# Mutations in a nanobody designed against a BPSL0067 family protein

The target was a BPSL0067 family protein from the Telluria group.

Target sequence: MPFVYKDVDKLINQPLAGSGTCVDIIKTYVPGLQGKPTTVWRAGENVMEAGSRIRKGTAIATFEHGRYPRRDHDNHAAIVVRVMGSGIWVADQWAGDAKRQYIGLRLIRVPAPHNQRNADGSFKRPSDNALAFYVIEK

Starting nanobody, numbered sequentially along the chain: QVQLVESGGGLVQAGGSLRLSCAASGFTSGIEAMAWFRRAPGKEREFVAAITWSDGGSFYTDSVKGRFTISRDHAKNTVSLQMNSLRPEDTAVYYCATQERYGPFSYWGQGTRVTVSA

Predicted structure:
């Protein structure tokens, strides 16, 4: 079952949540996921495959082998504003950049075909690749 | 050097219309998306509307849906906001913002003032 924060557009341009990591926006705002570790997250539907069925405010993340990776790179979490053919409009955050001191509105785009996947089938640059995002469940 | 210039603000009666425009220049990586934000006196800036540059897909904050329309002109690198059925609560300074590839909205104009009288 998806987790939804209906007021996502009110987060845009607000101060960073928590310590400012990408997952802190989920852990701070999303009902049912607040205060919980990312180890409880499971991959639901692929966002781009579901398309317009994905509701505004849906919590999404990159997954590997059905789990959110326990590393500080090549993973990302965000809250959906709108899914479009060109990618996913999200509210998200990143710590450590003077230009990223607020929750931002960002288009995570579908890359050109040759930039979508590695030779082994895994997604290239998952945090910047709309194809790599799944709905967060349980 | 990235520059954004807003225009079209002014004073209008409730129920009236205005059209805002924003011209963008100086992008090195190209425009990914453009948006309008607004700030009422004593309040934080809030999101109003955004448009994807490549395919024209748009979306709006709930309070302006059905009244405001965002559009783009590739040839002029401009984005416009048609504001119909204006209400006093739409009174704000309206800011244009742009997103380059691989980044958040990082570039902001100085704003254009919209005042909606009762």
């Amino acid at each position: 079952m998806p987790f939804v924060y209906k007021d996502v557009d009110k987060l845009i341009n607000q101060p960073l949540a928590g310590s400012g990591t990408c997952v802190d926006i989920i852990k701070t705002y999303v009902p049912g996921l607040q205060g919980k570790p990312t180890t409880v997250w499971r991959a639901g539907e692929n966002v781009m495959e579901a398309g317009s069925r994905i509701r505004k405010g849906t919590a999404i993340a990159t997954f590997e082998h059905g789990r959110y990776p326990r590393r500080d790179h090549d993973n990302h979490a965000a809250i959906v504003v709108r899914v479009m053919g060109s990618g996913i409009w999200v509210a998200d955050q990143w710590a450590g950049d003077a230009k990223r001191q607020y929750i931002g509105l960002r288009l995570i785009r579908v890359p050109a075909p040759h930039n979508q996947r590695n030779a082994d089938g895994s997604f290239k640059r998952p945090s910047d690749n709309a194809l790599a995002f799944y709905v967060i469940e349980k | 050097q990235v520059q954004l210039v807003e225009s079209g603000g002014g004073l209008v009666q409730a129920g009236g219309s205005l059209r805002l425009s924003c011209a963008a220049s100086g992008f090195t990586s190209g425009i990914e998306a453009m948006a309008w934000f607004r700030r009422a006196p004593g309040k934080e800036r809030e999101f109003v509307a955004a448009i994807t540059w490549s395919d024209g897909g748009s979306f709006y904050t709930d309070s302006v849906k059905g009244r405001f329309t965002i559009s783009r002109d590739h040839a002029k690198n401009t984005v416009s906001l048609q504001m119909n059925s204006l209400r006093p609560e739409d009174t704000a300074v309206y800011y244009c913002a742009t997103q380059e590839r691989y980044g958040p909205f990082s570039y902001w104009g100085q704003g254009t003032r919209v005042t909606v009288s009762a």

Every structure here, like every gain, loss or lack of change in affinity, was computed rather than measured.

1. The first mutant changed the binder's Ser58 to Leu in CDR2 and Phe105 to Ser in CDR3, and predicted affinity fell sharply. Ser58 had made a backbone hydrogen bond to target Arg82, and Phe105 had rested against target Leu105. The mutant could not be placed on the target with confidence, so lost hydrophobic packing was only a possible cause.

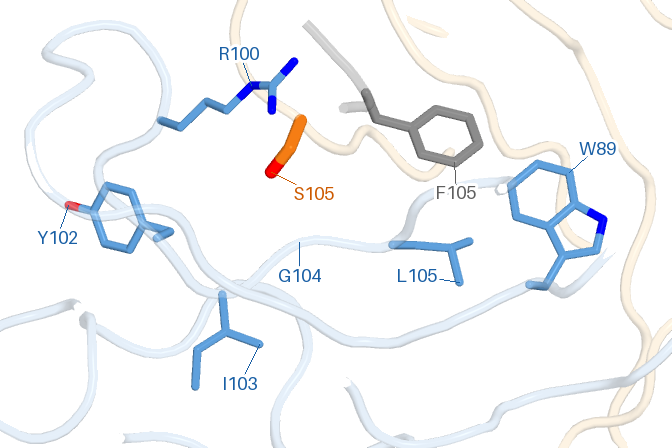
Binder Phe105 to Ser near target Trp89, Arg100 and Leu105, with the old side chain gray, the new one orange and target residues blue. The close-ups each come from a single predicted structure, whose polar contacts are dashed; the text follows the consensus of the predictions, so the two can differ.

2. Changing Gln99 to Leu and Arg101 to Asp, both in CDR3, left predicted affinity about the same. Leu99 packed against target Trp89, which glutamine had only grazed. Asp101 removed a positive charge from beside target Arg109 but found no lasting partner. The starting design remained the parent sequence.

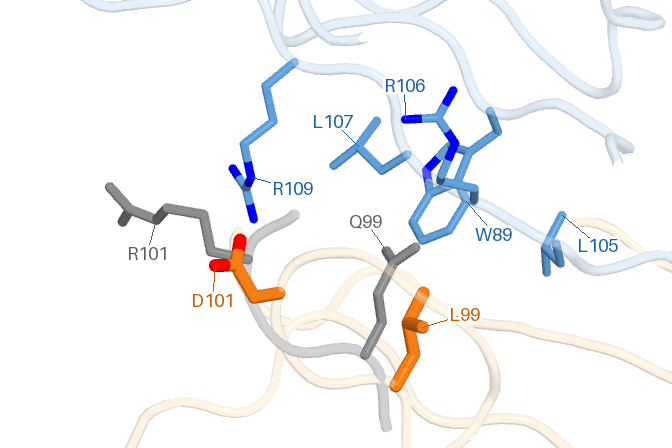
Binder Gln99 to Leu and Arg101 to Asp, with target Trp89, Leu107 and Arg109.

3. Ser58 to Thr, in CDR2, was computed to be neutral. Both residues made the backbone hydrogen bond to target Arg82, an interaction that need not depend on the side chain.

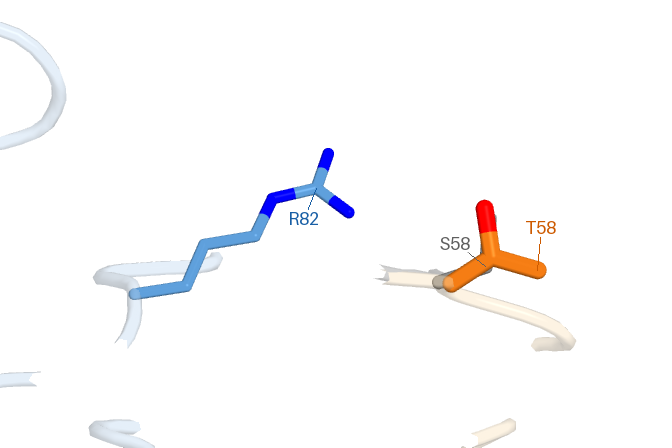
Binder Ser58 to Thr beside target Arg82.

4. The CDR2 pair Thr52 to Ile and Gly57 to Tyr was expected to reduce affinity. Ile52 still lay against target Trp89 but lacked threonine's hydrogen bond to it, while Tyr57 reached target Arg82. Nearby, binder Ser58 lost its bond to that arginine and binder Phe59 came off the tryptophan, suggesting that the added bulk disturbed its neighbors.

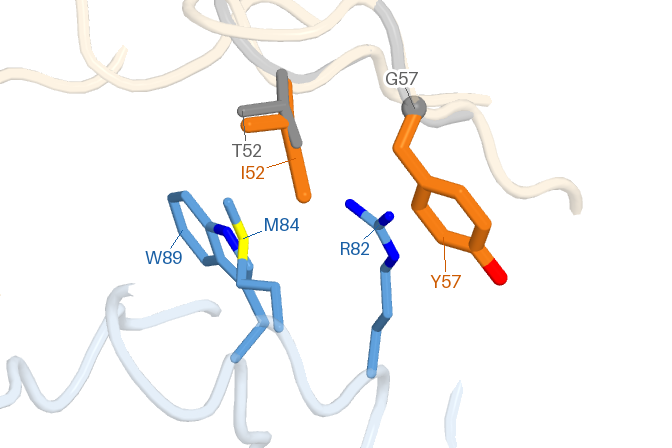
Thr52 to Ile and Gly57 to Tyr near target Arg82, Met84 and Trp89, with the old binder overlaid on the new pose.

5. With Ser58 to Asn, predicted affinity was essentially unchanged. The backbone hydrogen bond to target Arg82 survived again. A salt bridge from framework Asp62 to target Lys56 disappeared, apparently at little cost.

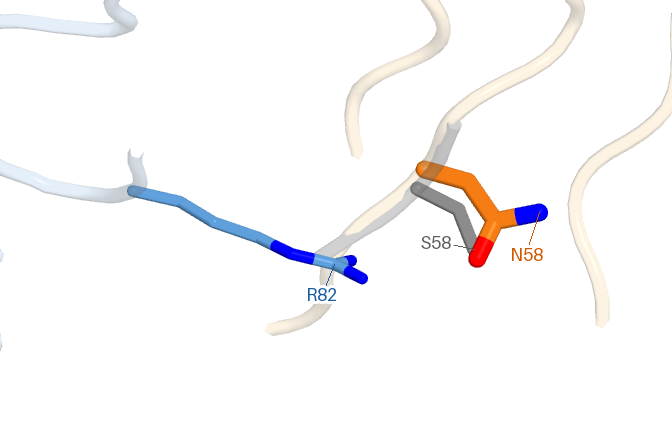
Binder Ser58 to Asn beside target Arg82.

6. Thr52 to Gln also made no clear difference to predicted affinity. Glutamine gave up the hydrogen bond to target Trp89 but stayed against the ring and reached target Leu107. Either the bond mattered little or the wider packing made up for it.

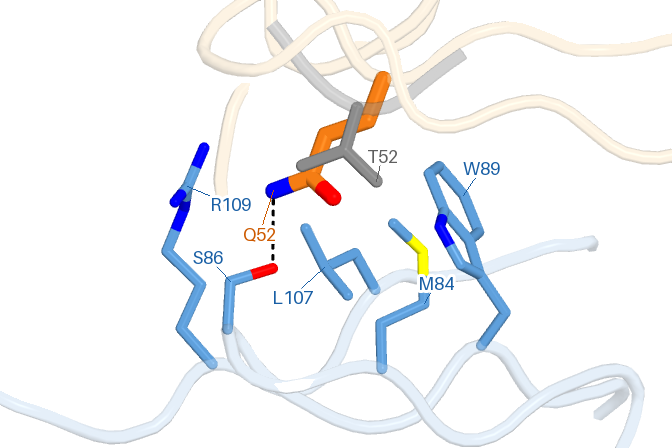
Binder Thr52 to Gln among target Met84, Ser86, Trp89 and Leu107.

7. Ser29 to Asp in CDR1, together with Gly57 to Asp in CDR2, was computed to be neutral. Position 29 had no stable contact with the target in either form. Asp57 leaned on target Met84, which glycine had only brushed, while binder Thr52 lost its hydrogen bond to target Trp89.

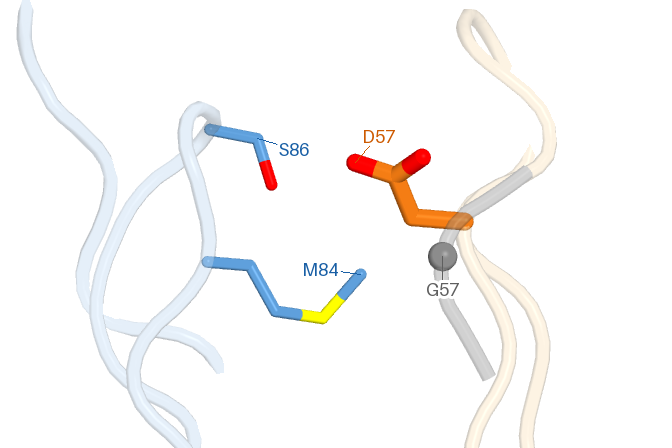
Binder Gly57 to Asp near target Met84 and Ser86.

8. The next mutant combined Thr52 to Val in CDR2 with Gly103 to Glu in CDR3, and predicted affinity rose substantially. Valine, shaped like threonine but nonpolar, dropped the hydrogen bond and packed against target Trp89 and Leu107. Glu103 formed a salt bridge with target Arg100, which glycine had scarcely reached. Binder Ala50 and Gln99 also gained packing on that tryptophan and leucine respectively, although the Ser58 bond was lost. Hydrophobic fit and charge pairing could both have contributed, and this mutant became the parent sequence.

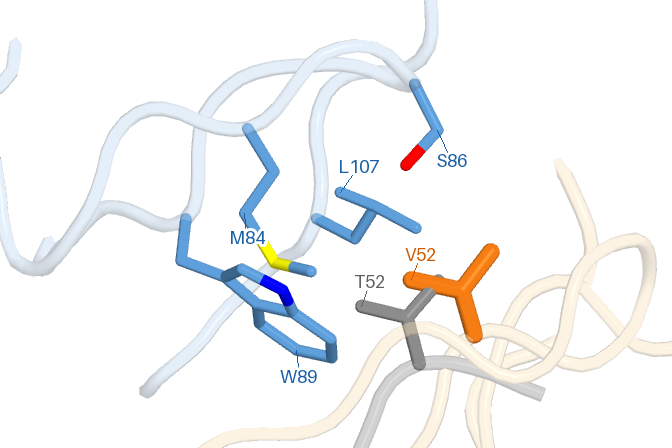
Binder Thr52 to Val among target Met84, Ser86, Trp89 and Leu107.

9. Gln99 to Trp with Tyr102 to Asp, both in CDR3, was computed to be strongly unfavorable. In the parent sequence, Gln99 lay against target Arg106 and Leu107 and hydrogen-bonded to the latter's backbone, while Tyr102 rested on target Arg125 and Asp128. The larger Trp99 engaged target Leu105 instead, Asp102 held no steady contact, and the binder shifted. Either mutation could have been responsible.

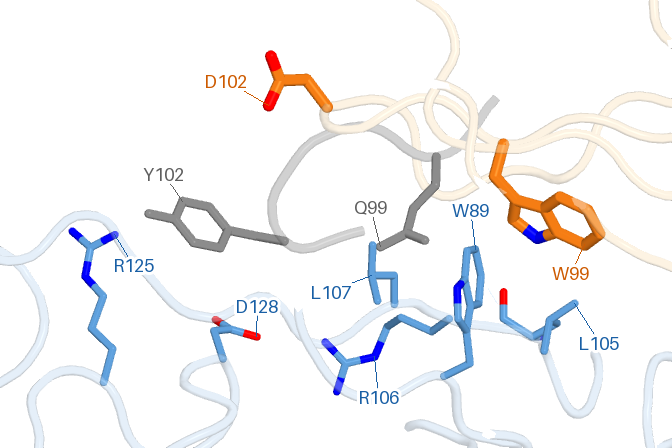
Binder Gln99 to Trp and Tyr102 to Asp, with target Leu105, Leu107, Arg125 and Asp128.

10. When Glu103 to Ser was paired with Phe105 to Ser in CDR3, predicted affinity decreased. The salt bridge to target Arg100 vanished, as did the phenyl ring's packing on target Trp89 and Leu105. Ser105 hydrogen-bonded to target Asp97 and touched target Lys99, but these contacts seemed a poor exchange.

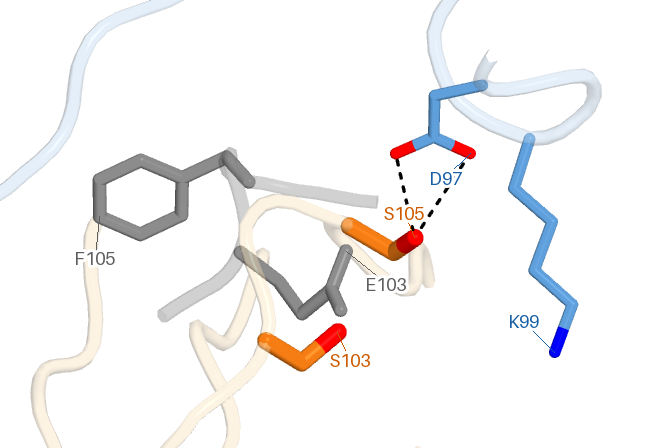
Phe105 to Ser and Glu103 to Ser near target Asp97 and Lys99, with the old binder overlaid on the new pose.

11. Tyr102 to Thr, alone, was expected to reduce affinity. Threonine kept contact with target Asp128 and added a backbone hydrogen bond to target Arg106, but no longer reached target Arg125. Aromatic rings pack well against arginine, and losing that contact was a plausible cause.

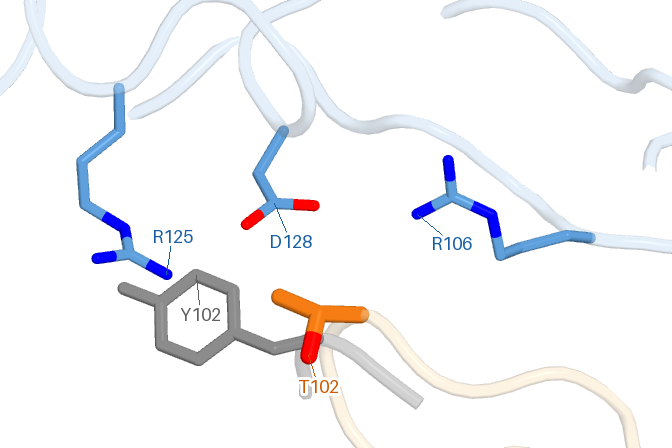
Binder Tyr102 to Thr near target Arg106, Arg125 and Asp128.

12. With Val52 to Ser in CDR2 and Gln99 to Tyr in CDR3, predicted affinity fell. Both positions let go of target Leu107: the small, polar serine touched only target Trp89, and tyrosine lacked glutamine's hydrogen bond to the target backbone. The binder shifted, as it had with Trp99, hinting that a large ring fitted poorly at position 99.

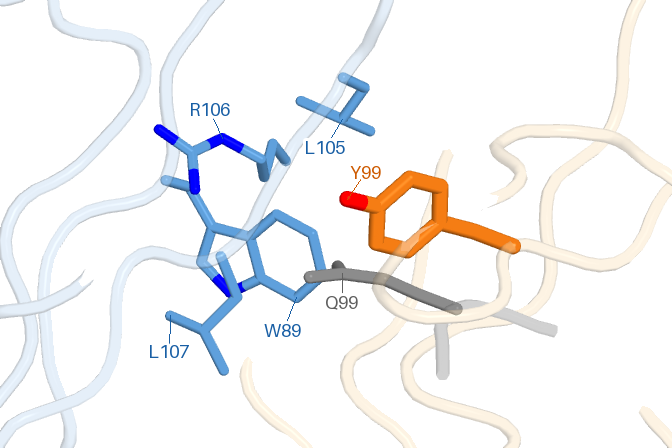
Binder Gln99 to Tyr among target Trp89, Leu105, Arg106 and Leu107.

13. The single CDR3 mutation Phe105 to Leu was expected to enhance affinity. The new leucine gave up contact with target Trp89, stayed against the target's own Leu105, and formed a hydrogen bond with it, backbone to backbone. A smaller but still hydrophobic side chain may have let the loop settle better on that strand. The mutation was carried into the parent sequence.

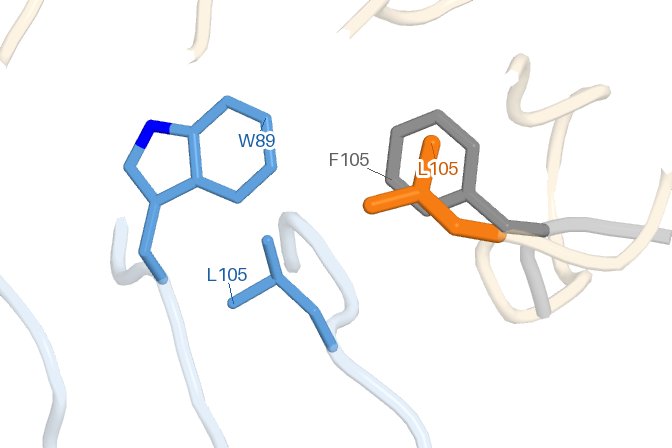
Binder Phe105 to Leu beside target Trp89 and Leu105.

14. Asp55 to Phe and Phe59 to Leu, both in CDR2, brought a large decrease in predicted affinity. Phe55 touched target Ser86 but could not replace aspartate's hydrogen bond to it. Leu59 met the same target residues as before, Val81, Arg82 and Trp89, with a smaller side chain. Several CDR3 contacts also disappeared, so the disturbance seemed to spread beyond the mutated loop.

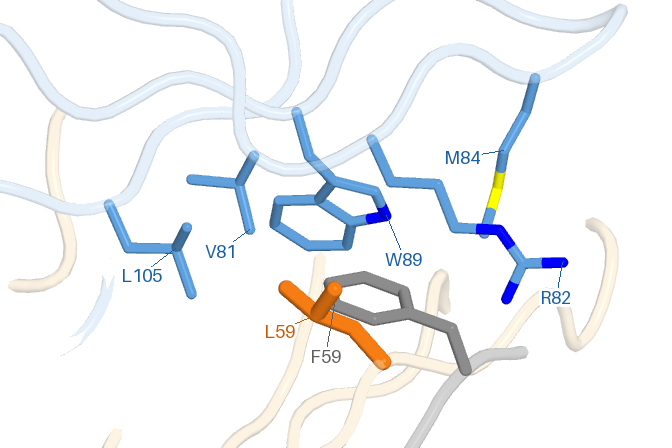
Binder Phe59 to Leu near target Val81, Arg82 and Trp89.

15. Glu32 to Ser in CDR1 came with Phe59 to Trp in CDR2, and predicted affinity increased. Ser32 gave up a salt bridge with target Arg109, while Trp59 covered target Val81, Arg82 and Trp89, as phenylalanine had. Binder Val52 gained contact with target Met84, and binder Tyr102 a backbone hydrogen bond to target Arg106. The broader ring may have filled its site better, but neither mutation was tried alone. Both entered the parent sequence.

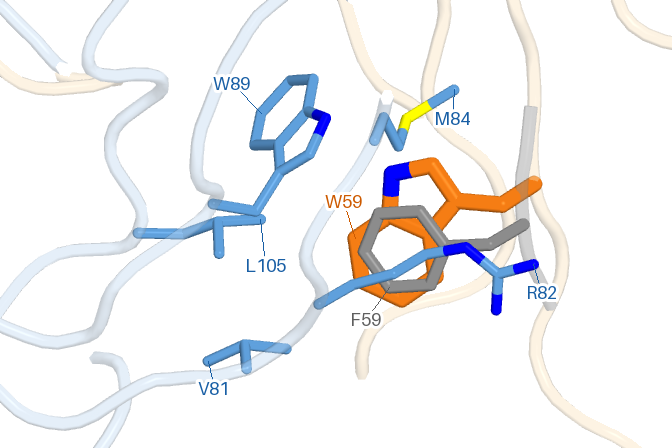
Binder Phe59 to Trp near target Val81, Arg82 and Trp89.

16. Val52 to Glu, with the binder's reversion Leu105 to Phe, was computed to be unfavorable. Glu52 kept valine's packing partners and added hydrogen bonds to target Ser86 and Trp89, though burying a charge among hydrophobic residues may have been costly. The reversion could also have explained the decline. Phe105 retained the backbone bond to target Leu105, so that bond did not require leucine.

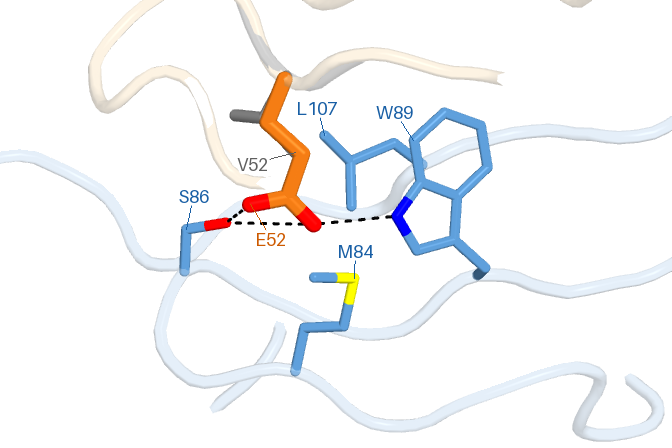
Binder Val52 to Glu among target Met84, Ser86, Trp89 and Leu107.

17. After Gln99 to Met and Leu105 to Met in CDR3, predicted affinity fell steeply. Both methionines packed against the target, but the hydrogen bonds to the backbones of target Leu107 and Leu105 were gone. The binder shifted, and its Ala50 and Val52 lost contact with target Trp89 and Leu107 respectively. Flexible hydrophobic side chains seemed insufficient to hold the pose.

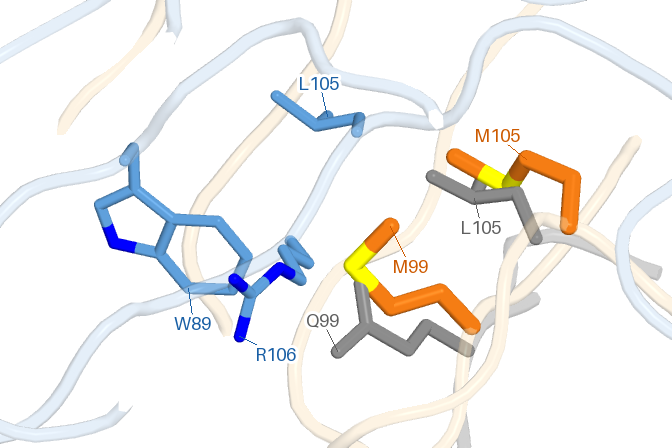
Gln99 to Met and Leu105 to Met near target Trp89, Leu105 and Arg106, with the old binder overlaid on the new pose.

The best design overall was mutant 15, carrying Glu32 to Ser, Thr52 to Val, Phe59 to Trp, Gly103 to Glu and Phe105 to Leu. Its predicted affinity was far above that of the starting design, and its interface was modelled with confidence.

Final sequence: QVQLVESGGGLVQAGGSLRLSCAASGFTSGISAMAWFRRAPGKEREFVAAIVWSDGGSWYTDSVKGRFTISRDHAKNTVSLQMNSLRPEDTAVYYCATQERYEPLSYWGQGTRVTVSA

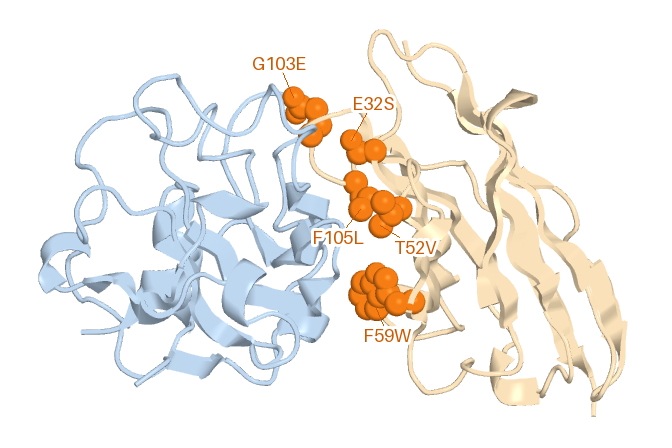
The whole final complex, with the target pale blue, the binder pale orange and side chains that differ from the start as orange spheres.

The predictions favored a binder that covered the target's hydrophobic strand surface around Trp89, Leu105 and Leu107. On the binder, this meant a compact, nonpolar valine at 52, a broad aromatic ring at 59 and leucine at 105, supported by Ala33, Ala50 and framework Phe37 and Phe47. They also favored a CDR3 that hydrogen-bonded to the target's backbone through Gln99 and Leu105, laid Tyr102 against target Arg125, and offered an acid at 103 to target Arg100. Of these preferences, only those at 102 and 105 were isolated by single mutations; the rest were inferred from pairs.

Binder position 58 tolerated threonine and asparagine, and the salt bridges from binder Glu32 and Asp62 appeared dispensable. The predictions disfavored shrinking Tyr102, along with combinations that put serine at 105, placed serine or a charge at 52, or displaced Gln99 once it had bonded to the target's backbone. Extra hydrogen bonds alone did not ensure higher predicted affinity.